Minibinder design against a C1q domain-containing protein

A site made largely of β-strands poses a double chemical problem. Its exposed backbone groups need hydrogen-bond partners in the right geometry, while its aliphatic and aromatic side chains need a matching nonpolar surface. Here such a site, with a few acidic residues alongside, belonged to a C1q domain-containing protein from Cyprinodon variegatus, and the binder was a 73-residue minibinder. All structures were computed, and whether a change strengthened, weakened or preserved binding was likewise calculated, not measured.

Target sequence: TVDPLSACSGELKLAFSAAFSQNGAFGPFDTEVTLKFSEIFSNIGTAYNPSTGIFTAPVRGTYYFRLTVLELRANHTVGVYLYHNSDLILGAFQHSDGLHESTSNAAVLQLEQGDEVFMNLGTGFSLYNDGNNYCTFSGFLLFSM

Starting binder sequence: MKVLKLGKEGLFLIYDEDYDDEEIYVSKTPEPPPEEDREEYREAARDFVLELSRASGVSPDEVLERLLAVARQ

Computed backbone of the complex, before any changes:
Amino acid sequence: TVDPLSACSGELKLAFSAAFSQNGAFGPFDTEVTLKFSEIFSNIGTAYNPSTGIFTAPVRGTYYFRLTVLELRANHTVGVYLYHNSDLILGAFQHSDGLHESTSNAAVLQLEQGDEVFMNLGTGFSLYNDGNNYCTFSGFLLFSM
Amino acid sequence: MKVLKLGKEGLFLIYDEDYDDEEIYVSKTPEPPPEEDREEYREAARDFVLELSRASGVSPDEVLERLLAVARQ
Repeated sequence: TVDPLSACSGELKLAFSAAFSQNGAFGPFDTEVTLKFSEIFSNIGTAYNPSTGIFTAPVRGTYYFRLTVLELRANHTVGVYLYHNSDLILGAFQHSDGLHESTSNAAVLQLEQGDEVFMNLGTGFSLYNDGNNYCTFSGFLLFSM
Repeated sequence: MKVLKLGKEGLFLIYDEDYDDEEIYVSKTPEPPPEEDREEYREAARDFVLELSRASGVSPDEVLERLLAVARQ
């Protein structure tokens, strides 16, 4: 017999939540750098690749993404961009006066199978981490389509 | 009031909680809809919910519930 939940399951579960794992200051650099969030809290459906920093949509659908980043060094600015394939979707920026200062942003994206979503650290921007998981990237499938 | 980007099409989902009511609007700008135009923006949100419902096979009520859940974030 089939498990009743299995028999009713037409809905794929895809979700990830991860933190940036390198300690200390990261950046600034002379070019955009794709951020790799290697501290995995969850990666249901294995659509996020922590080695590349890229989420790849396994199915056509509507997805939610959320990001948080932090800088705490005076006179530095954290700045990141969220991309869908080659398209810039949004950014998150915060100048630090030497206190823990973070910024967040989120988007709902309609993706085709194989579409990629990732975060880049912007040219000239930086971030900071010290094991408290200040910088995170998360997302999940709202609806397959 | 919270605002969520809807893809690259220049649309925004605007979440507003006033007293005991939760409302969503769909707008071409991230700013709150003017009072006199709010019904048009609510209608746009209803159309968006219905379009997602049709495309996904998920009921309109469930689509709305899931959108509200992420918009509250």

In the starting model, the binder's first strand paired with the target backbone at Val108, using Lys5 and the nearby Gly7. Binder Leu4 and Leu6 lay against neighboring target side chains, and Lys8 formed a salt bridge with target Asp87. The binder's two helices covered target Tyr64, Phe140, Leu142, Phe143 and Met145, and binder Arg66 paired with target Glu11. The starting design served as the initial running best.

Step 1 was K5I+V70L+Q73L, and the resulting complex was predicted to be far looser than with the running best. Binder Lys5 had hydrogen-bonded to the backbone of target Ile89, Val70 had rested on target Tyr64, Phe140 and Leu142, and Gln73 had only grazed the target. Isoleucine has no side-chain donor, and leucine needs more room than valine. Either could have mattered, but the variant could not be placed reliably on the target.

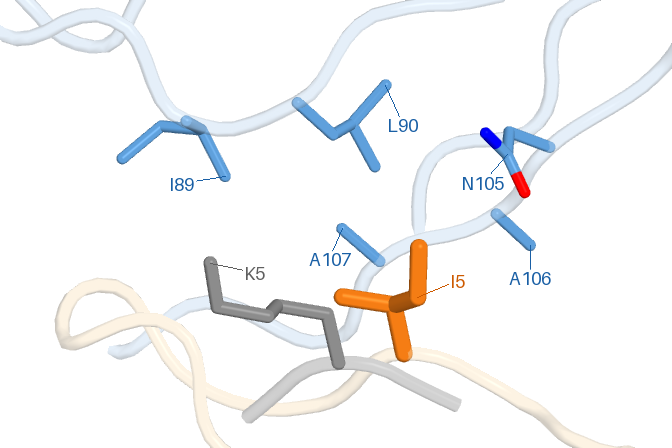
Close-up of K5I near target Ile89, Ala106 and Ala107, with the old side chain gray, the new one orange and target residues blue. In every panel, a dashed line is a polar contact in that particular model; the discussion ignores those that don't recur across predictions.

Step 2 tried S56N+V58I+V63P, whose predicted effect on affinity was strongly detrimental. All three original binder residues had touched target Phe143, and no dependable bound structure emerged afterwards. Proline at position 63 removes a backbone donor within the second helix and may have distorted it, although the other changes also altered the surface facing Phe143.

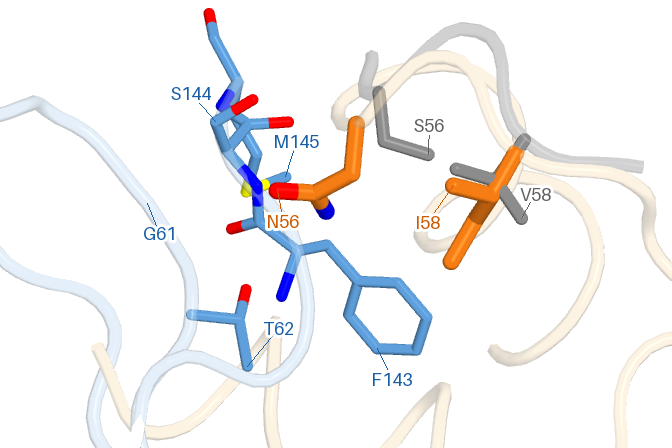
S56N and V58I near target Thr62, Phe143 and Met145, with the variant laid onto the earlier pose.

In step 3, F48Y was predicted to improve affinity for the target. Binder Phe48, in the first helix, had just brushed target Gln110. Tyrosine brushed both Gln110 and Val108, while binder Val58 lost its contact with Phe143. A hydroxyl may suit this partly polar margin, but no new hydrogen bond appeared, so the contacts explained little. The variant became the running best.

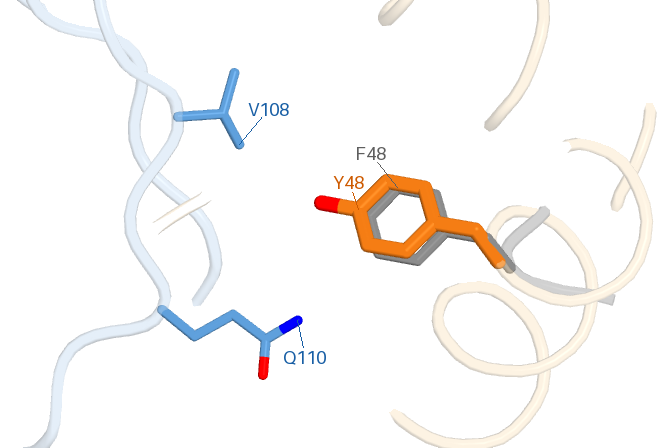
F48Y beside target Val108 and Gln110.

The predicted effect of L52F+A55L+E62N+R66H, in step 4, was much weaker binding. Binder Arg66 had made a salt bridge with target Glu11 and a hydrogen bond to the Leu142 backbone, and the shorter, mostly neutral histidine would struggle to do both. Binder Leu52 and Ala55, which had touched target Phe143 and Met145 respectively, both grew, while Glu62 had no regular contact. With no credible pose to inspect, lost charge and crowding could not be told apart.

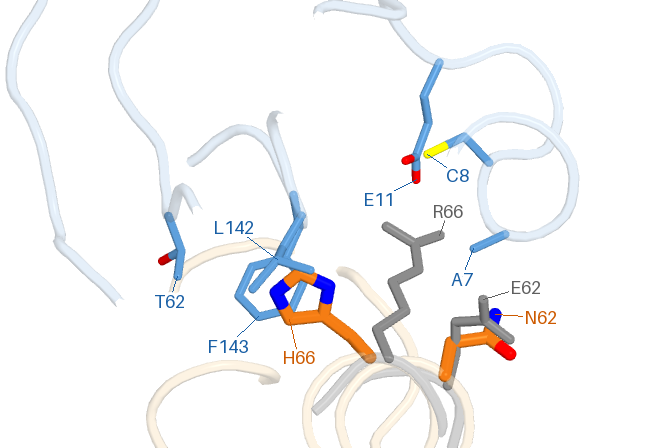
R66H and E62N near target Glu11, Leu142 and Phe143, superposed on the earlier pose.

With L52M+L67E+A69K in step 5, the complex was expected to be far looser. Binder Leu52 had leaned on target Phe143, Leu67 had skimmed Leu142, and Ala69 had stood clear. The new binding arrangement was uncertain. One plausible cost was the glutamate at position 67, which put a charge next to a nonpolar patch.

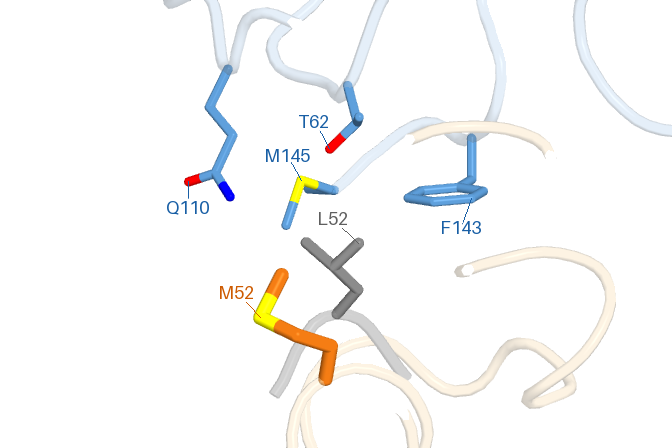
L52M near target Phe143 and Met145, overlaid on the earlier pose.

Step 6 introduced L4I+T29S+L52V+E65R, with a beneficial predicted effect on affinity. Binder Ile4 kept Leu4's contacts with target Ala106 and Ala107 but gave up Tyr64 and Val108. Val52 touched both Phe143 and Met145, where leucine had reached only Phe143. Binder Val58 and Leu67 also settled against Phe143 as Ser56 drew back, and positions 29 and 65 stayed out of steady contact. Isoleucine favors strands, and the smaller valine may have let the helices sit better, but no change was tested alone. All four were carried into the running best.

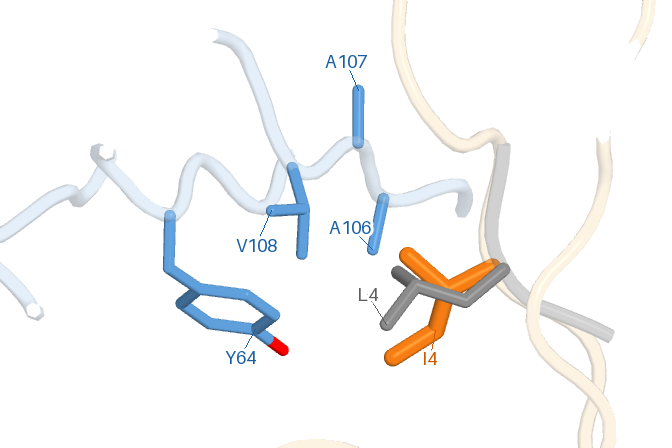
L4I near target Tyr64, Ala106, Ala107 and Val108.

In step 7, K5R was predicted to weaken affinity for the target. Binder Arg5 kept everything lysine had done: the hydrogen bond to the Ile89 backbone, the contact with Ala107, and strand pairing with target Ala106 and Val108. It even added packing against Ile89, so the contacts did not account for the loss. Lysine stayed.

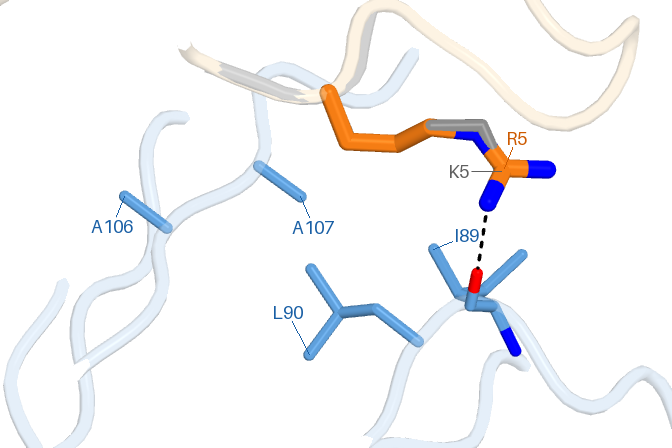
K5R near target Ile89, Leu90, Ala106 and Ala107.

Step 8 was K8S, and its predicted effect was weaker binding. Binder Lys8, in the loop after the first strand, had lain against target Asp87 and formed a salt bridge with it. Serine, short and uncharged, made only glancing contact with Asp87 and Ile89. The lost ion pair was the most natural explanation, and Lys8 was retained.

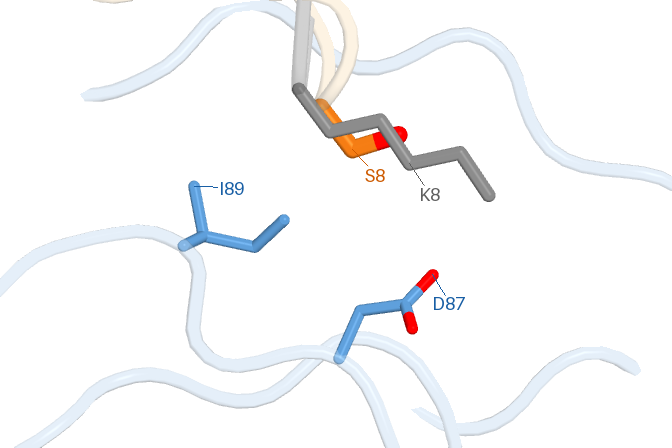
K8S beside target Asp87 and Ile89.

The binder bearing K5M+R66K+L67K, in step 9, was predicted to form a much looser complex. Methionine could not replace the side-chain donor of binder Lys5. Lysine at 66 kept the charge but lacked the broad guanidinium group suited to reaching both target Glu11 and the Leu142 backbone. Lysine at 67 put a charge where leucine had covered Phe143. These remained possibilities, since no trustworthy pose was found.

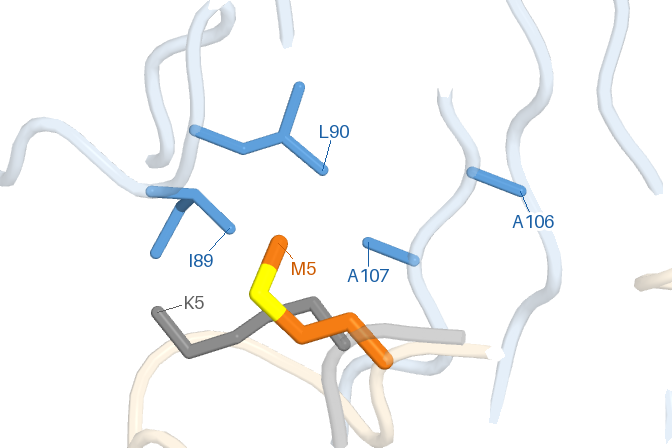
K5M near target Ile89, Ala106 and Ala107, placed on the earlier pose.

For step 10, K5E+L6M+S56I+L67Y, the computed effect on affinity was severely detrimental. Glutamate reversed the charge at binder position 5 and could not donate a hydrogen bond to the Ile89 backbone. Binder Leu6 had packed against target Val108, Leu67 against Phe143, and Ser56 had only skirted residues 143 to 145. Their replacements may have fitted poorly, but the model was too uncertain to show it.

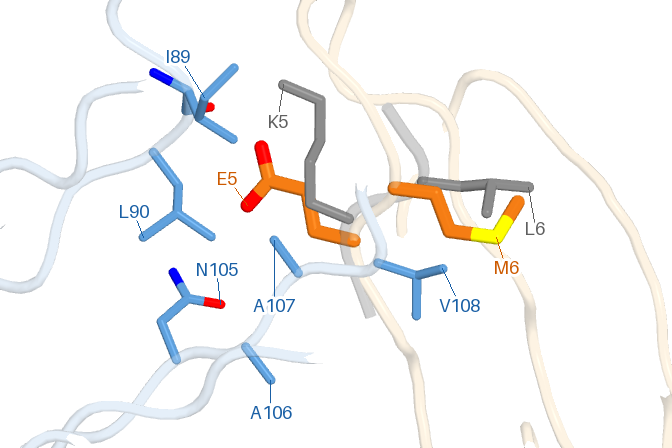
K5E and L6M near target Ile89, Ala107 and Val108, laid onto the earlier pose.

In step 11, K28V was predicted to weaken affinity sharply. Neither lysine nor valine at this binder loop position touched the target consistently, so the interface contacts offered no explanation. Replacing a flexible, charged residue with a branched, nonpolar one may have affected the binder's own fold.

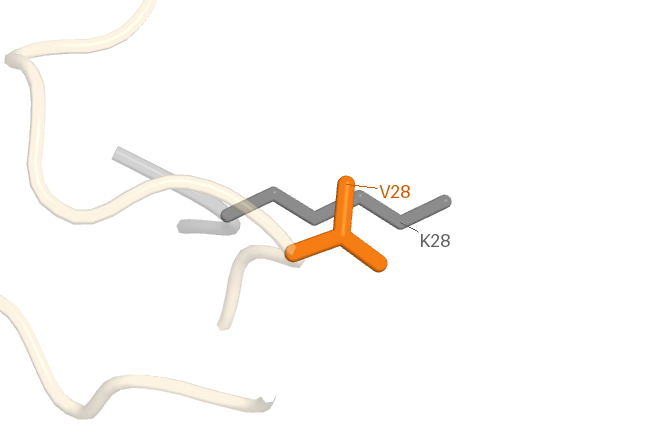
K28V, with no target residue close enough to be drawn.

The expected result of I4K+K5A+K8I+V70L, in step 12, was far weaker binding, and the binder had no well-defined position on the target. The changes put a charge where binder Ile4 had met target Ala106 and Ala107, shortened the side chain that reached toward Ile89, and removed the partner of Asp87. They also enlarged binder Val70 against Tyr64 and Phe140. Step 8 suggested that losing Lys8 contributed.

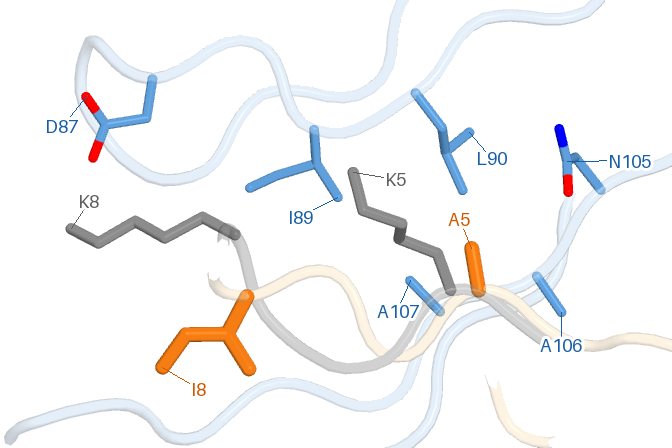
K8I and K5A near target Asp87, Ile89 and Ala107, superposed on the earlier pose.

With A71M in step 13, the complex was expected to be looser than with the running best. Binder position 71, near the end of the second helix, had no lasting target contact as either alanine or methionine. The contacts left the decline unexplained, and alanine stayed.

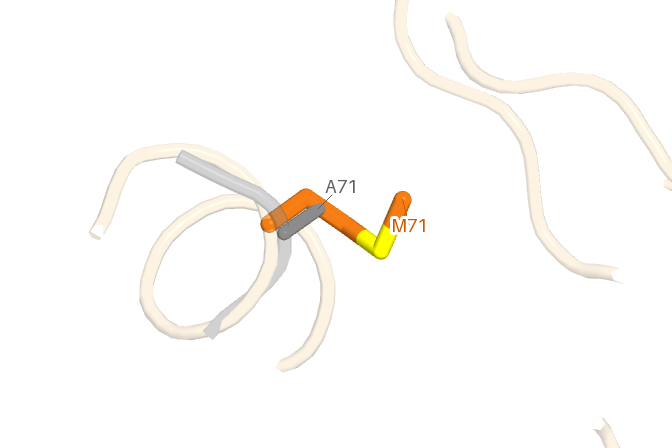
A71M, with no target residue near enough to show.

Step 14 combined I4E+K5R+A55S+V63I, with a strongly detrimental predicted effect and no reliable bound structure. Glutamate at binder position 4 would have faced the nonpolar target Ala106 and Ala107, where shedding its water would be costly. Binder Ala55 became more polar beside Met145, and Val63 grew beside Phe143. K5R alone had been unfavorable in step 7, though less so than this combination.

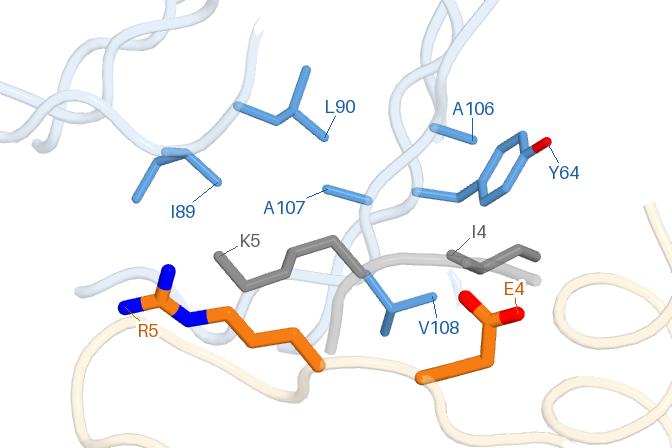
K5R and I4E near target Tyr64, Ile89, Ala106 and Val108.

In step 15, K5M+A55F+V63L was predicted to reduce affinity greatly. Binder position 5 again lost its side-chain donor, while Ala55 and Val63, already touching target Met145 and Phe143, were made bulkier. Extra nonpolar surface helps only where there is room for it. Crowding was plausible, but the variant gave no convincing pose in which to check.

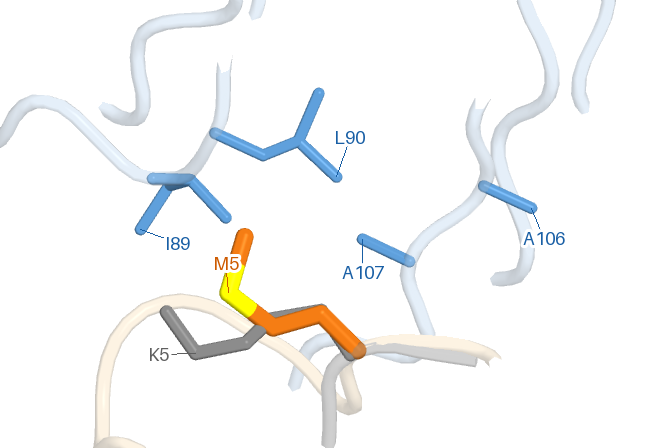
K5M beside target Ile89, Leu90 and Ala107, overlaid on the earlier pose.

The computed effect of K8R+V52I+S56K+V63I, in step 16, was much weaker binding. Arginine could in principle have kept binder Lys8's salt bridge with target Asp87. The other changes enlarged binder Val52, Ser56 and Val63, all around target Phe143, and brought a charge to that patch. The bound geometry was unresolved, so even the conservative changes could be neither blamed nor cleared.

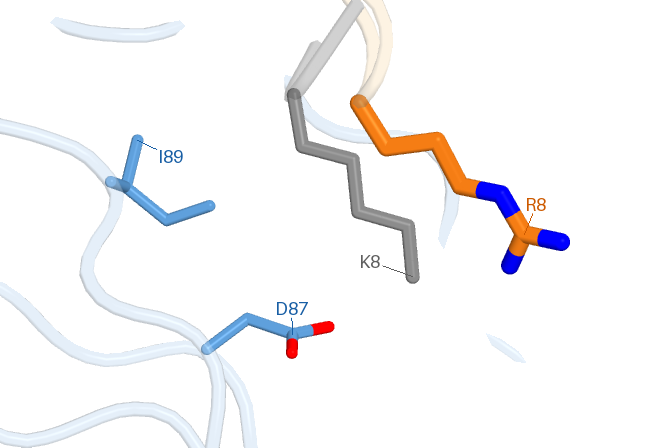
K8R near target Asp87 and Ile89, placed on the earlier pose.

The binder bearing K5R+E43Q+A71M, in step 17, was predicted to form a tighter complex than the running best. Binder Arg5 kept the strand pairing and hydrogen bond and added packing on target Ile89, as in step 7. Gln43 and Met71, like their predecessors, made no steady contact. Elsewhere, binder Ile4 reached target Tyr64 and Leu13, on the second strand, reached Val108, while Val58 left Phe143. K5R and A71M had each been unfavorable alone, so the gain presumably came from E43Q or from the changes acting together. All three entered the running best.

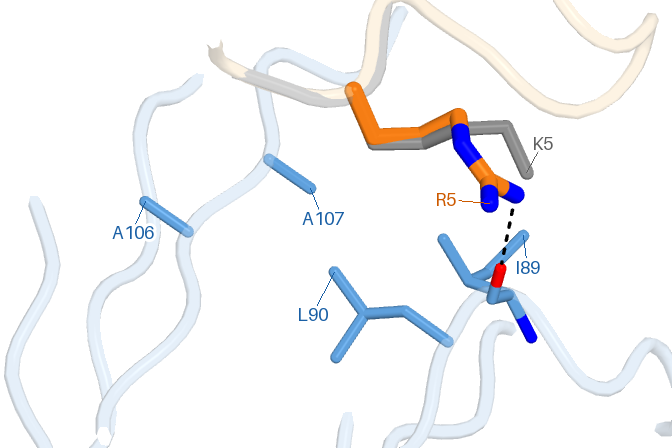
K5R beside target Ile89, Ala106 and Ala107.

Step 18, I4L+R5K+V52L, restored three starting residues, and its predicted effect on affinity was strongly detrimental. Binder Leu4 touched target Tyr64 and Ala106 just as isoleucine had. Lys5 lost the contact with Ala107 and the backbone hydrogen bond with Ala106, and Leu52 kept Met145 but lost Phe143. Binder Ser56 and Val58 moved onto Phe143, while Leu67 left it and Leu13 left Val108. Shorter strand pairing and shifted helices could explain the drop, though it could not be assigned to one reversal.

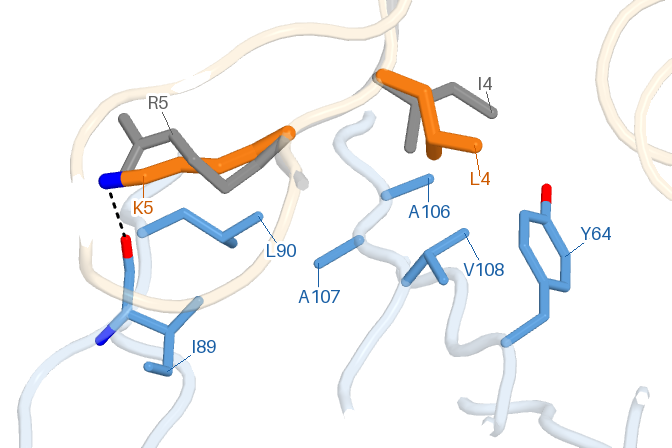
R5K and I4L near target Tyr64, Ile89, Ala106 and Ala107.

In step 19, I4L+V70F+Q73F was predicted to weaken affinity markedly, leaving the binder's placement in doubt. Binder Ile4 and Val70 had both rested on target Tyr64, with Val70 also on Phe140 and Gln73 lightly touching both rings. Phenylalanines might seem natural partners for aromatic residues, but two large rings may have overfilled the space.

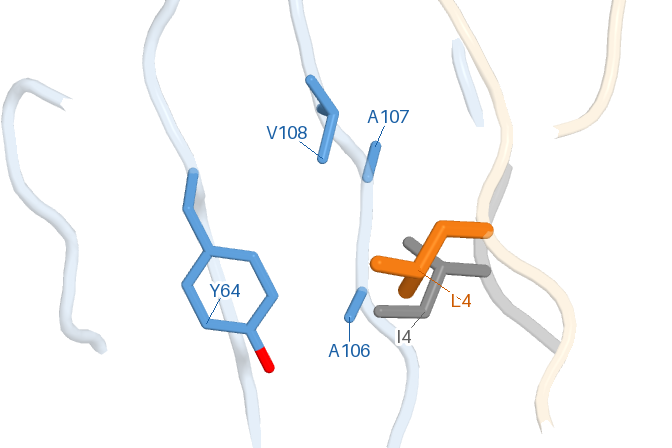
I4L beside target Tyr64, Ala106, Ala107 and Val108.

The best design overall was the one from step 17, carrying L4I+K5R+T29S+E43Q+F48Y+L52V+E65R+A71M. It was predicted to bind far better than the start, and its interface was modelled with confidence.

Final binder sequence: MKVIRLGKEGLFLIYDEDYDDEEIYVSKSPEPPPEEDREEYRQAARDYVLEVSRASGVSPDEVLRRLLAVMRQ

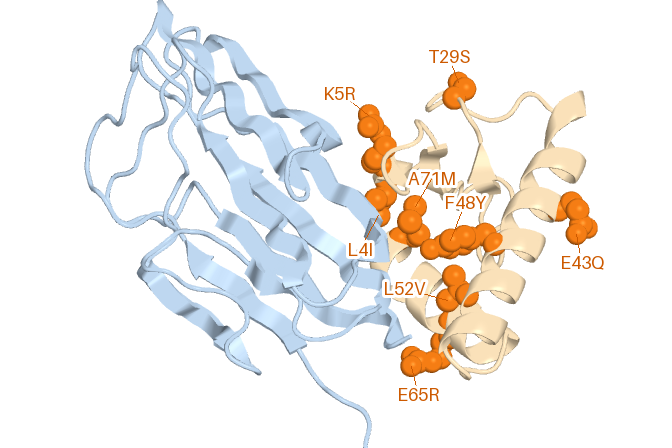
The whole final complex, with the target pale blue, the binder pale orange and side chains that differ from the start as orange spheres.

The predictions favored a binder whose first strand paired with target Ala106 and Val108 through residues 5 and 7, supported by aliphatic Ile4, Leu6 and Leu13. Binder position 5 appeared to need a long, basic hydrogen-bond donor toward the Ile89 backbone, with the choice of lysine or arginine depending on the rest of the sequence. Lys8 opposite target Asp87 had direct support from a single change. Arg66 bridged target Glu11 and the Leu142 backbone in every running best.

On the helices, the predictions favored modest nonpolar side chains: binder Val52, Ala55, Val63 and Leu67 over target Phe143 and Met145, and Val70 against Tyr64 and Phe140. Tyrosine was preferred to phenylalanine at binder position 48, on the margin. The predictions argued against charges at binder positions 4 and 67, proline in the second helix, and added bulk against the target's aromatic rings, although that evidence came from grouped changes. They also warned against treating residues outside the interface as free to vary, as binder Lys28 showed.